# Shaping a Nanobody Against a Plant Glutaredoxin Domain

The starting design is a 114-residue nanobody, modelled with its three CDR loops and part of its framework against a largely helical surface of a glutaredoxin domain-containing protein from Pentapetalae. All structures and binding effects described here are computed, not measured.

Target sequence: MERISEMVSDNPVVIFSKSSCWVSHSIKSLLYGLGANLTVYDLDLITGGYEIEQALRPLGHSPTVPAVFIGGDFAGGAKEIVTLHVNGSLISKL

Starting nanobody: QVQLVESGGGLVQAGGSLRLSCAASGSTSSIVGWGWYRQAPGKQRELVAAIIRGGETNYADSVKGRFTLSRDNAKNTVYLQMNSLKPEDTAVYYCNVLAADMYWGQGTQVTVSS

Predicted complex (target, then binder):
């Protein structure tokens, strides 16, 4: 969690993803389309990515990636981000 | 609230073709991506192909060059064109969408005989 806190505190919008995951790509595309200043960590491509993935699991979202943080706070996984979007709440958080 | 109706499965000889369809209804404007998965007896379910709202497609290595995923946005339908079918393509094929929830179809059986 300390590493995740550092990664998300320095960047306005952070997504933890995997490089070949279409669910992650769907959420990245949504966020880019809304103009987010998005920082992407592909956990399959970075040192310690497995440990980060394990640390994300207790947040209770499914699937574990993507996981999105906005302003340093956990905003949700794939389903939660789409829900925020359709309710009109996502754009105001960015 | 997205409902999925799959069709197009069946029995086909090796080397043949099938086209699977997945039609979505309900809150379809919320769909951000579509996936096709398959599960063969005794194996884990695996991704076959996916297309996201922006049009990017992704294919499993085992089907590249043989399968083509396309989308008809007016009909809220995706198609999986399966060419040069092999016995190892035999599986139940499932449509999946990402919207406010993950929605799955009931599955359609594809059987490829030698």
């Amino acid at each position: 969690m300390e590493r995740i806190s550092e990664m998300v505190s320095d960047n306005p919008v952070v997504i933890f993803s995997k490089s070949s995951c279409w669910v992650s790509h769907s959420i990245k595309s949504l966020l880019y389309g809304l103009g987010a200043n998005l920082t992407v960590y592909d956990l399959d491509l970075i040192t310690g990515g497995y440990e980060i993935e394990q640390a994300l699991r207790p947040l209770g979202h499914s699937p574990t990636v993507p996981a999105v943080f906005i302003g340093g706070d956990f905003a949700g996984g794939a389903k939660e981000i789409v829900t925020l979007h359709v309710n009109g709440s996502l754009i105001s958080k960015l | 609230q997205v409902q999925l109706v799959e069709s197009g499965g069946g029995l086909v000889q090796a080397g043949g073709s099938l086209r699977l369809s997945c039609a979505a209804s309900g809150s379809t404007s919320s769909i951000v991506g579509w996936g096709w998965y398959r599960q063969a007896p005794g194996k884990q379910r695996e991704l076959v192909a996916a297309i996201i709202r922006g049009g990017e497609t992704n294919y499993a290595d085992s089907v590249k060059g043989r399968f083509t995923l396309s989308r008809d946005n007016a009909k809220n339908t995706v198609y999986l064109q399966m060419n040069s079918l092999k016995p190892e393509d035999t599986a139940v094929y499932y449509c999946n969408v990402l919207a406010a929830d993950m929605y799955w179809g009931q599955g359609t059986q594809v059987t490829v005989s030698s």

Numbering runs sequentially along each chain and follows no antibody scheme. The nanobody's Leu47, Ala50, Leu98 and Met102 gather around target Trp22, to which its Tyr37 makes a hydrogen bond. Nanobody Ile52 rests against target His25 and Ser26, and nanobody Asn58 hydrogen-bonds to the backbone of target Ser20. Backbone hydrogen bonds link nanobody Val32 to target Ser26 and nanobody Ala100 to target Thr83, while nanobody Asp101 forms a salt bridge with target Lys79.

Every replacement is in the nanobody. Each mutant is built on and compared with the current lead, initially the starting design.

## The Trp22 patch and its rim

Under Asn96→Trp, interaction with the target is predicted to be strongly disfavoured. Asn96, at the base of CDR3, only grazes target Trp22, and with tryptophan there the model finds no reliable arrangement of the complex. A second rigid indole may not fit beside the target's own.

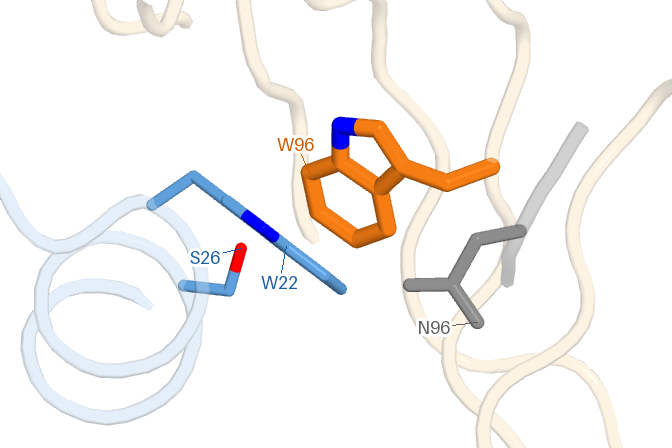
Asn96→Trp, with the old side chain in gray, the new one in orange, and target Trp22 and Ser26 in blue. These views use one predicted model apiece and draw its polar contacts as dashes; the discussion ignores those that don't recur across predictions.

From what the model says, Gly54→Ala likely enhances binding. This CDR2 position brushes target Ser29 both before and after, so the contacts do not explain the gain. Alanine has less backbone freedom than glycine and may steady the loop. The mutant becomes the current lead.

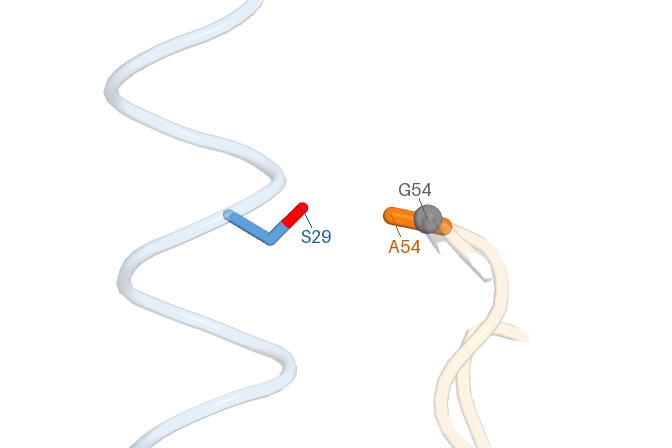
Gly54→Ala beside target Ser29.

With Ser30→Met, the interface is expected to become weaker. Ser30 in CDR1 lies at the edge of target Val82 and Val86, whereas methionine settles against Val86. The added packing may not repay the cost of ordering a long, flexible side chain, and serine stays.

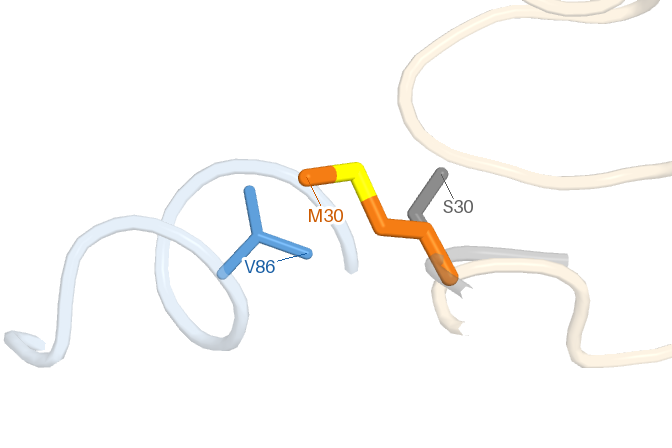
Ser30→Met beside target Val86.

## Along the target's Lys79–Val86 helix

In the Ala100→Asp mutant, the modelled interaction is heavily disfavoured. Ala100 in CDR3 makes a backbone hydrogen bond to target Thr83, but the mutant cannot be placed with confidence. One possibility is that a carboxylate held so close to the main chain disturbs the local hydrogen bonding.

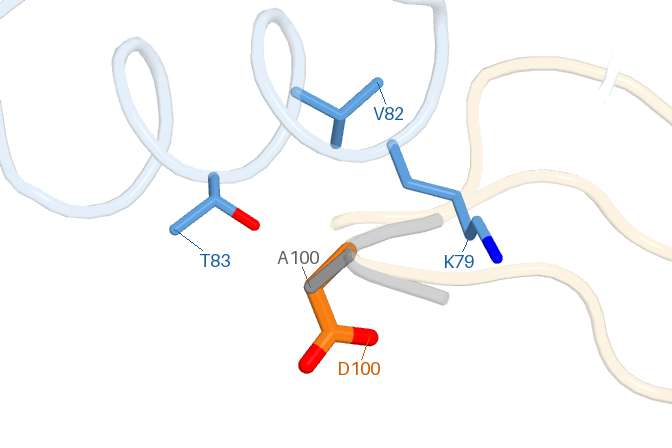
Ala100→Asp laid onto the current lead's pose, with target Lys79, Val82 and Thr83.

By the model's account, Ser30→Arg/Ala50→Leu likely diminishes binding sharply. In the current lead, Ser30 skims target Val82 and Val86, and Ala50 in CDR2 sits against target Trp22. The mutant has no dependable binding mode. Leucine could crowd the target's indole, but either replacement may be responsible.

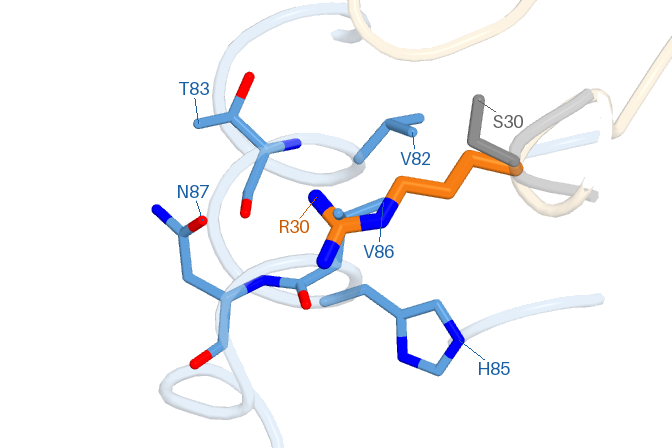
Ser30→Arg laid onto the current lead's pose, with target Val82, Thr83, His85, Val86 and Asn87.

Under Ala99→Phe, the computed interface becomes far weaker. Ala99 in CDR3 makes only glancing contact with target Lys79 and Val82, yet phenylalanine leaves no convincing complex. Light contact need not mean spare room, and the ring may force the loop out of position.

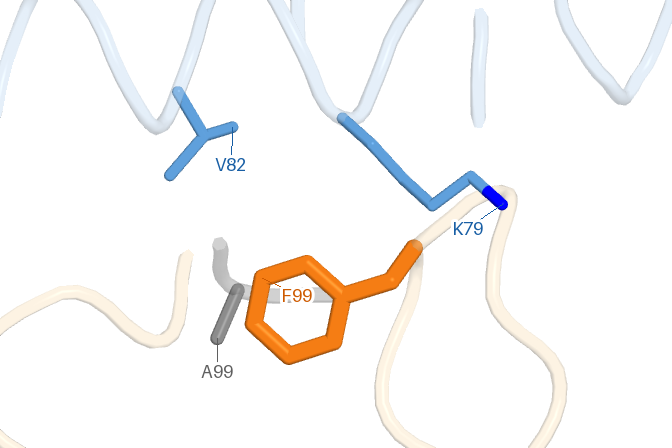
Ala99→Phe laid onto the current lead's pose, with target Lys79 and Val82.

## Facing the target's His25 and Ser26

With Val32→Ile, interaction is predicted to be disfavoured. Both CDR1 side chains lie against target Ser26 and Val82, but the backbone hydrogen bond to Ser26 disappears with isoleucine. The extra carbon plausibly nudges the main chain away from its partner. The current lead still carries Gly54→Ala alone.

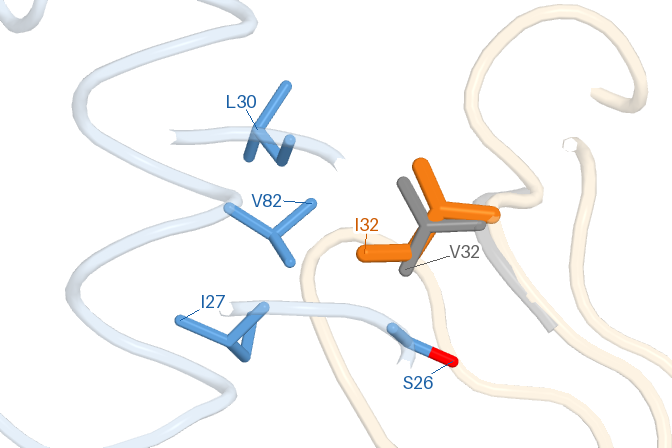
Val32→Ile among target Ser26, Ile27, Leu30 and Val82.

The model indicates that Asn58→Phe likely enhances binding. This CDR2 position gives up its hydrogen bond to the backbone of target Ser20 and lays a ring against target Trp22 and His25. Packing is lost elsewhere, between nanobody Val32 and target Ser26 and between nanobody Leu98 and target Ile27. Contact among the aromatic rings apparently outweighs these losses, and Phe58 joins Ala54 in the current lead.

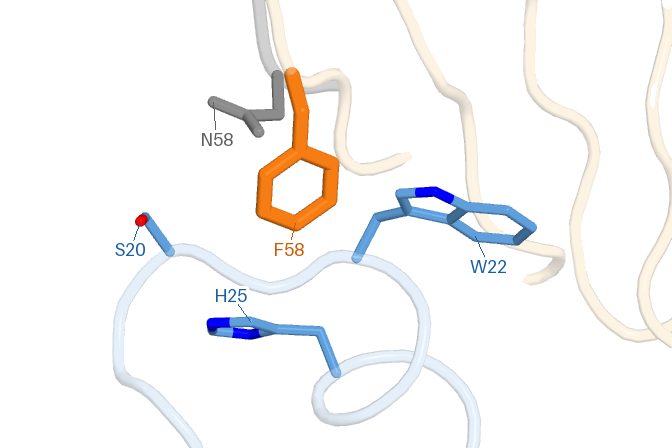
Asn58→Phe with target Ser20, Trp22 and His25.

Under Glu56→Tyr/Asn96→Tyr, the interface is expected to become much weaker. In the current lead, Glu56 in CDR2 hydrogen-bonds to target His25 and Asn96 grazes target Trp22. The mutant's placement is uncertain. The result resembles that of Asn96→Trp, suggesting that position 96 accommodates rings poorly, although losing Glu56 may also contribute.

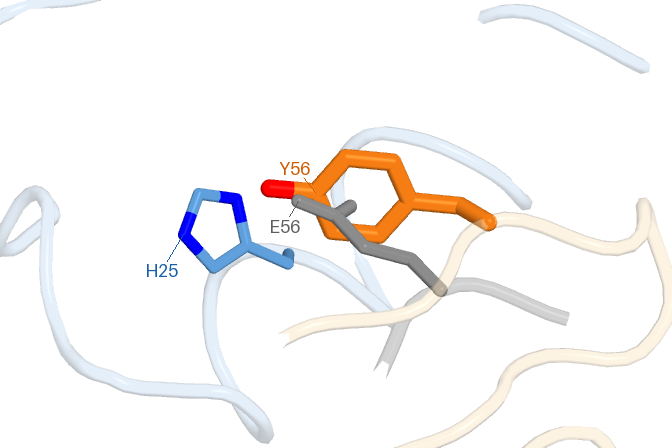
Glu56→Tyr beside target His25.

In the Phe58→Leu/Ala99→Phe mutant, the computed interaction is strongly disfavoured. The pair removes the ring lying against target Trp22 and His25 and enlarges the residue near target Lys79 and Val82, and no trustworthy complex emerges. Ala99→Phe is already severely damaging alone, so this mutant says little about leucine at 58.

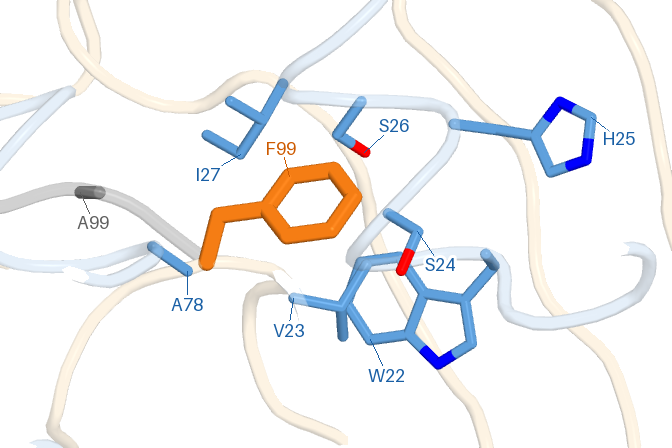
Ala99→Phe from the double mutant laid onto the current lead's pose, with target Trp22 through Ile27 and Ala78.

According to the model, Ile52→Thr likely diminishes binding. Threonine keeps this CDR2 position in contact with target His25 and Ser26, and nanobody Glu56 now also leans on that histidine. The contacts alone do not account for the decline, though the smaller, more polar side chain presumably buries less nonpolar surface. Ile52 is retained.

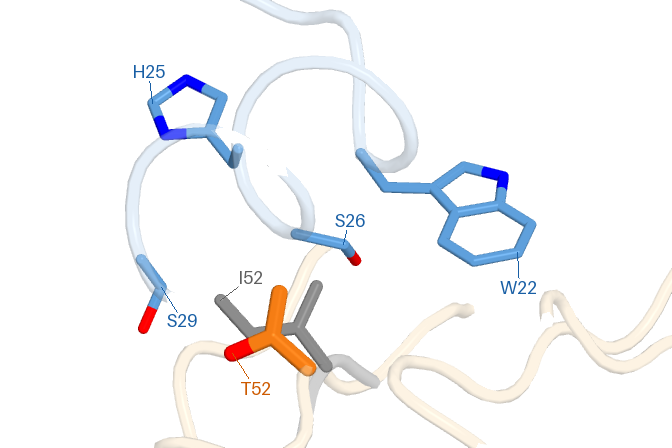
Ile52→Thr with target Trp22, His25, Ser26 and Ser29.

## Between the target's Trp22 and Lys79

Under Asn96→Lys/Ala100→Glu, the predicted interface becomes stronger. Lys96 lies against target Trp22, which asparagine only grazes, and Glu100 preserves the backbone hydrogen bond to target Thr83. Elsewhere in CDR3, Leu98 gains contact with target Val82, and Met102 with target Val23 and Pro63.

A slender, flexible lysine may fit along the indole where rings cannot, and glutamate may be tolerated because it holds its charge farther from the backbone than aspartate does. Neither replacement is tested alone, so the credit belongs to the pair. Both enter the current lead.

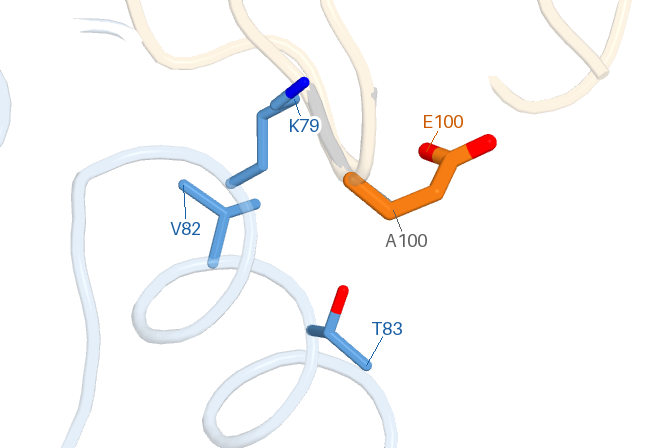
Ala100→Glu with target Lys79, Val82 and Thr83.

With Ala50→Ile/Glu100→Gln, interaction is expected to be greatly disfavoured. Ala50 abuts target Trp22 and Glu100 bonds to target Thr83, but the mutant yields no reliable complex. Both mutants that enlarge position 50 fare badly, which suggests tight space there. Each carries another replacement, however, and here the lost charge could matter.

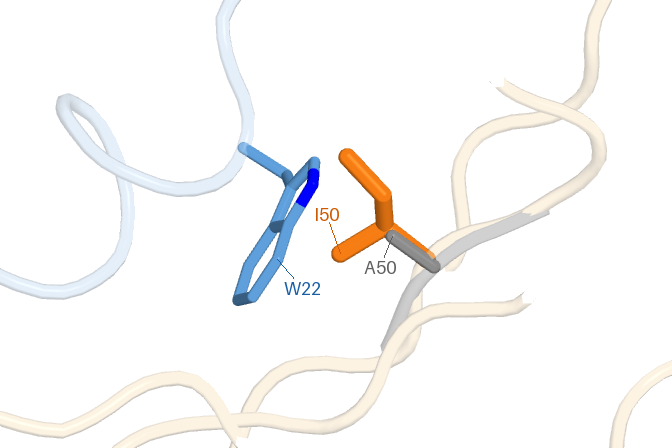
Ala50→Ile laid onto the current lead's pose, with target Trp22.

The calculation suggests that Asp101→Trp likely diminishes binding. Tryptophan still rests against target Lys79 but cannot form the salt bridge that aspartate supplies. Nearby in CDR3, Leu98 trades contact with target Val82 for target Val23. Bulk appears to be a poor substitute for the charge pair, and Asp101 stays.

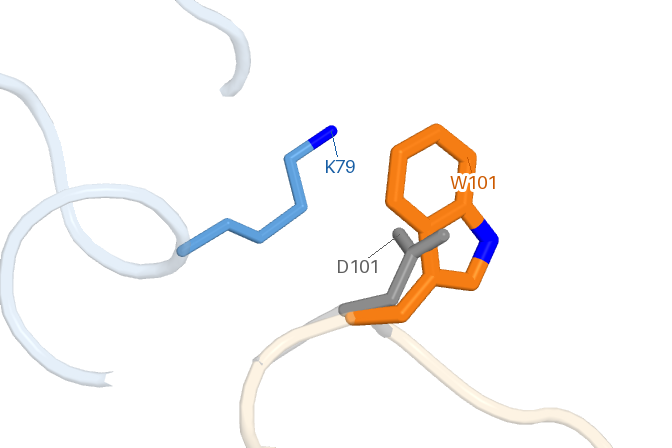
Asp101→Trp beside target Lys79.

## The edges of CDR2 and CDR1

Under Glu56→Asp, the modelled interface becomes neither clearly stronger nor weaker. In this lead, Glu56 only brushes target His25, and the shorter aspartate makes no steady contact with the target. There seems to be little to lose, and the current lead is unchanged.

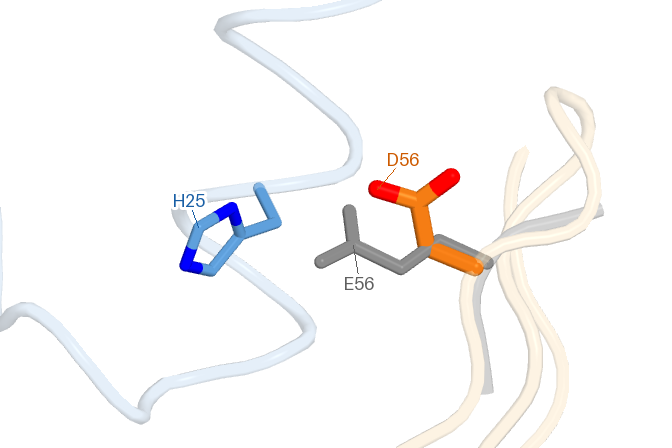
Glu56→Asp with target His25.

In the Ser30→Asp mutant, interaction is predicted to be strongly disfavoured. Serine lightly touches target Val82 and Val86, whereas aspartate leaves the nanobody without a well-defined placement. A charge beside these valines may lose hydration without finding a partner, which could explain why it costs more than neutral methionine does.

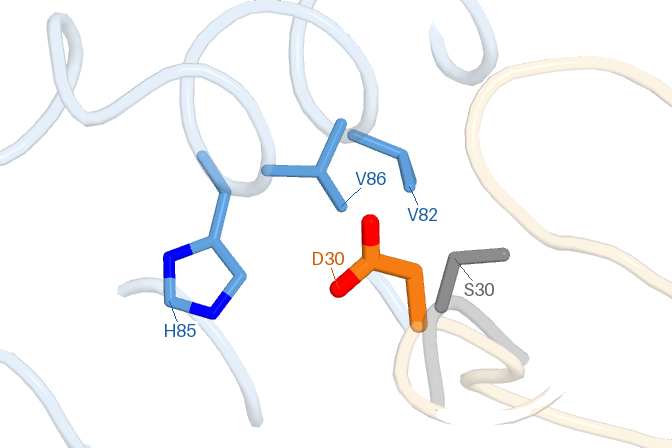
Ser30→Asp laid onto the current lead's pose, with target Val82, His85 and Val86.

## The whole interface

The best design overall carries Gly54→Ala/Asn58→Phe/Asn96→Lys/Ala100→Glu. It is predicted to bind far better than the starting design, and its interface is modelled with confidence.

Final nanobody: QVQLVESGGGLVQAGGSLRLSCAASGSTSSIVGWGWYRQAPGKQRELVAAIIRAGETFYADSVKGRFTLSRDNAKNTVYLQMNSLKPEDTAVYYCKVLAEDMYWGQGTQVTVSS

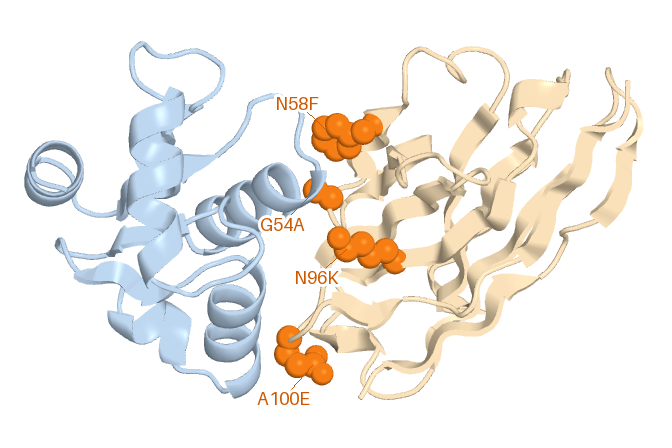
The final complex, with the target in pale blue, the nanobody in pale orange, and side chains that differ from the start as orange spheres.

The predictions favour a binder that surrounds target Trp22. On the nanobody, this means a hydrogen bond from Tyr37, nonpolar packing from Leu47, Ala50, Ile52 and Leu98, and an aromatic ring at 58 that also reaches target His25. Alanine is preferred to glycine at 54, and the long, flexible Lys96 and Glu100 are favoured as a pair.

Around this centre, the model favours keeping the polar anchors: an acidic nanobody residue at 101 for target Lys79, and the backbone hydrogen bonds joining nanobody Val32 and position 100 to target Ser26 and Thr83. Nanobody Met102 extends the packing to target Val23 and Pro63.

The predictions argue against aromatic rings at nanobody positions 96 and 99, aspartate at 100, isoleucine at 32, threonine at 52 and, less certainly, larger side chains at 50. Serine remains the best residue tried at 30, while 56 accepts either acid. Added bulk appears to help only where there is room for it and where the links to target Ser26, Lys79 and Thr83 survive.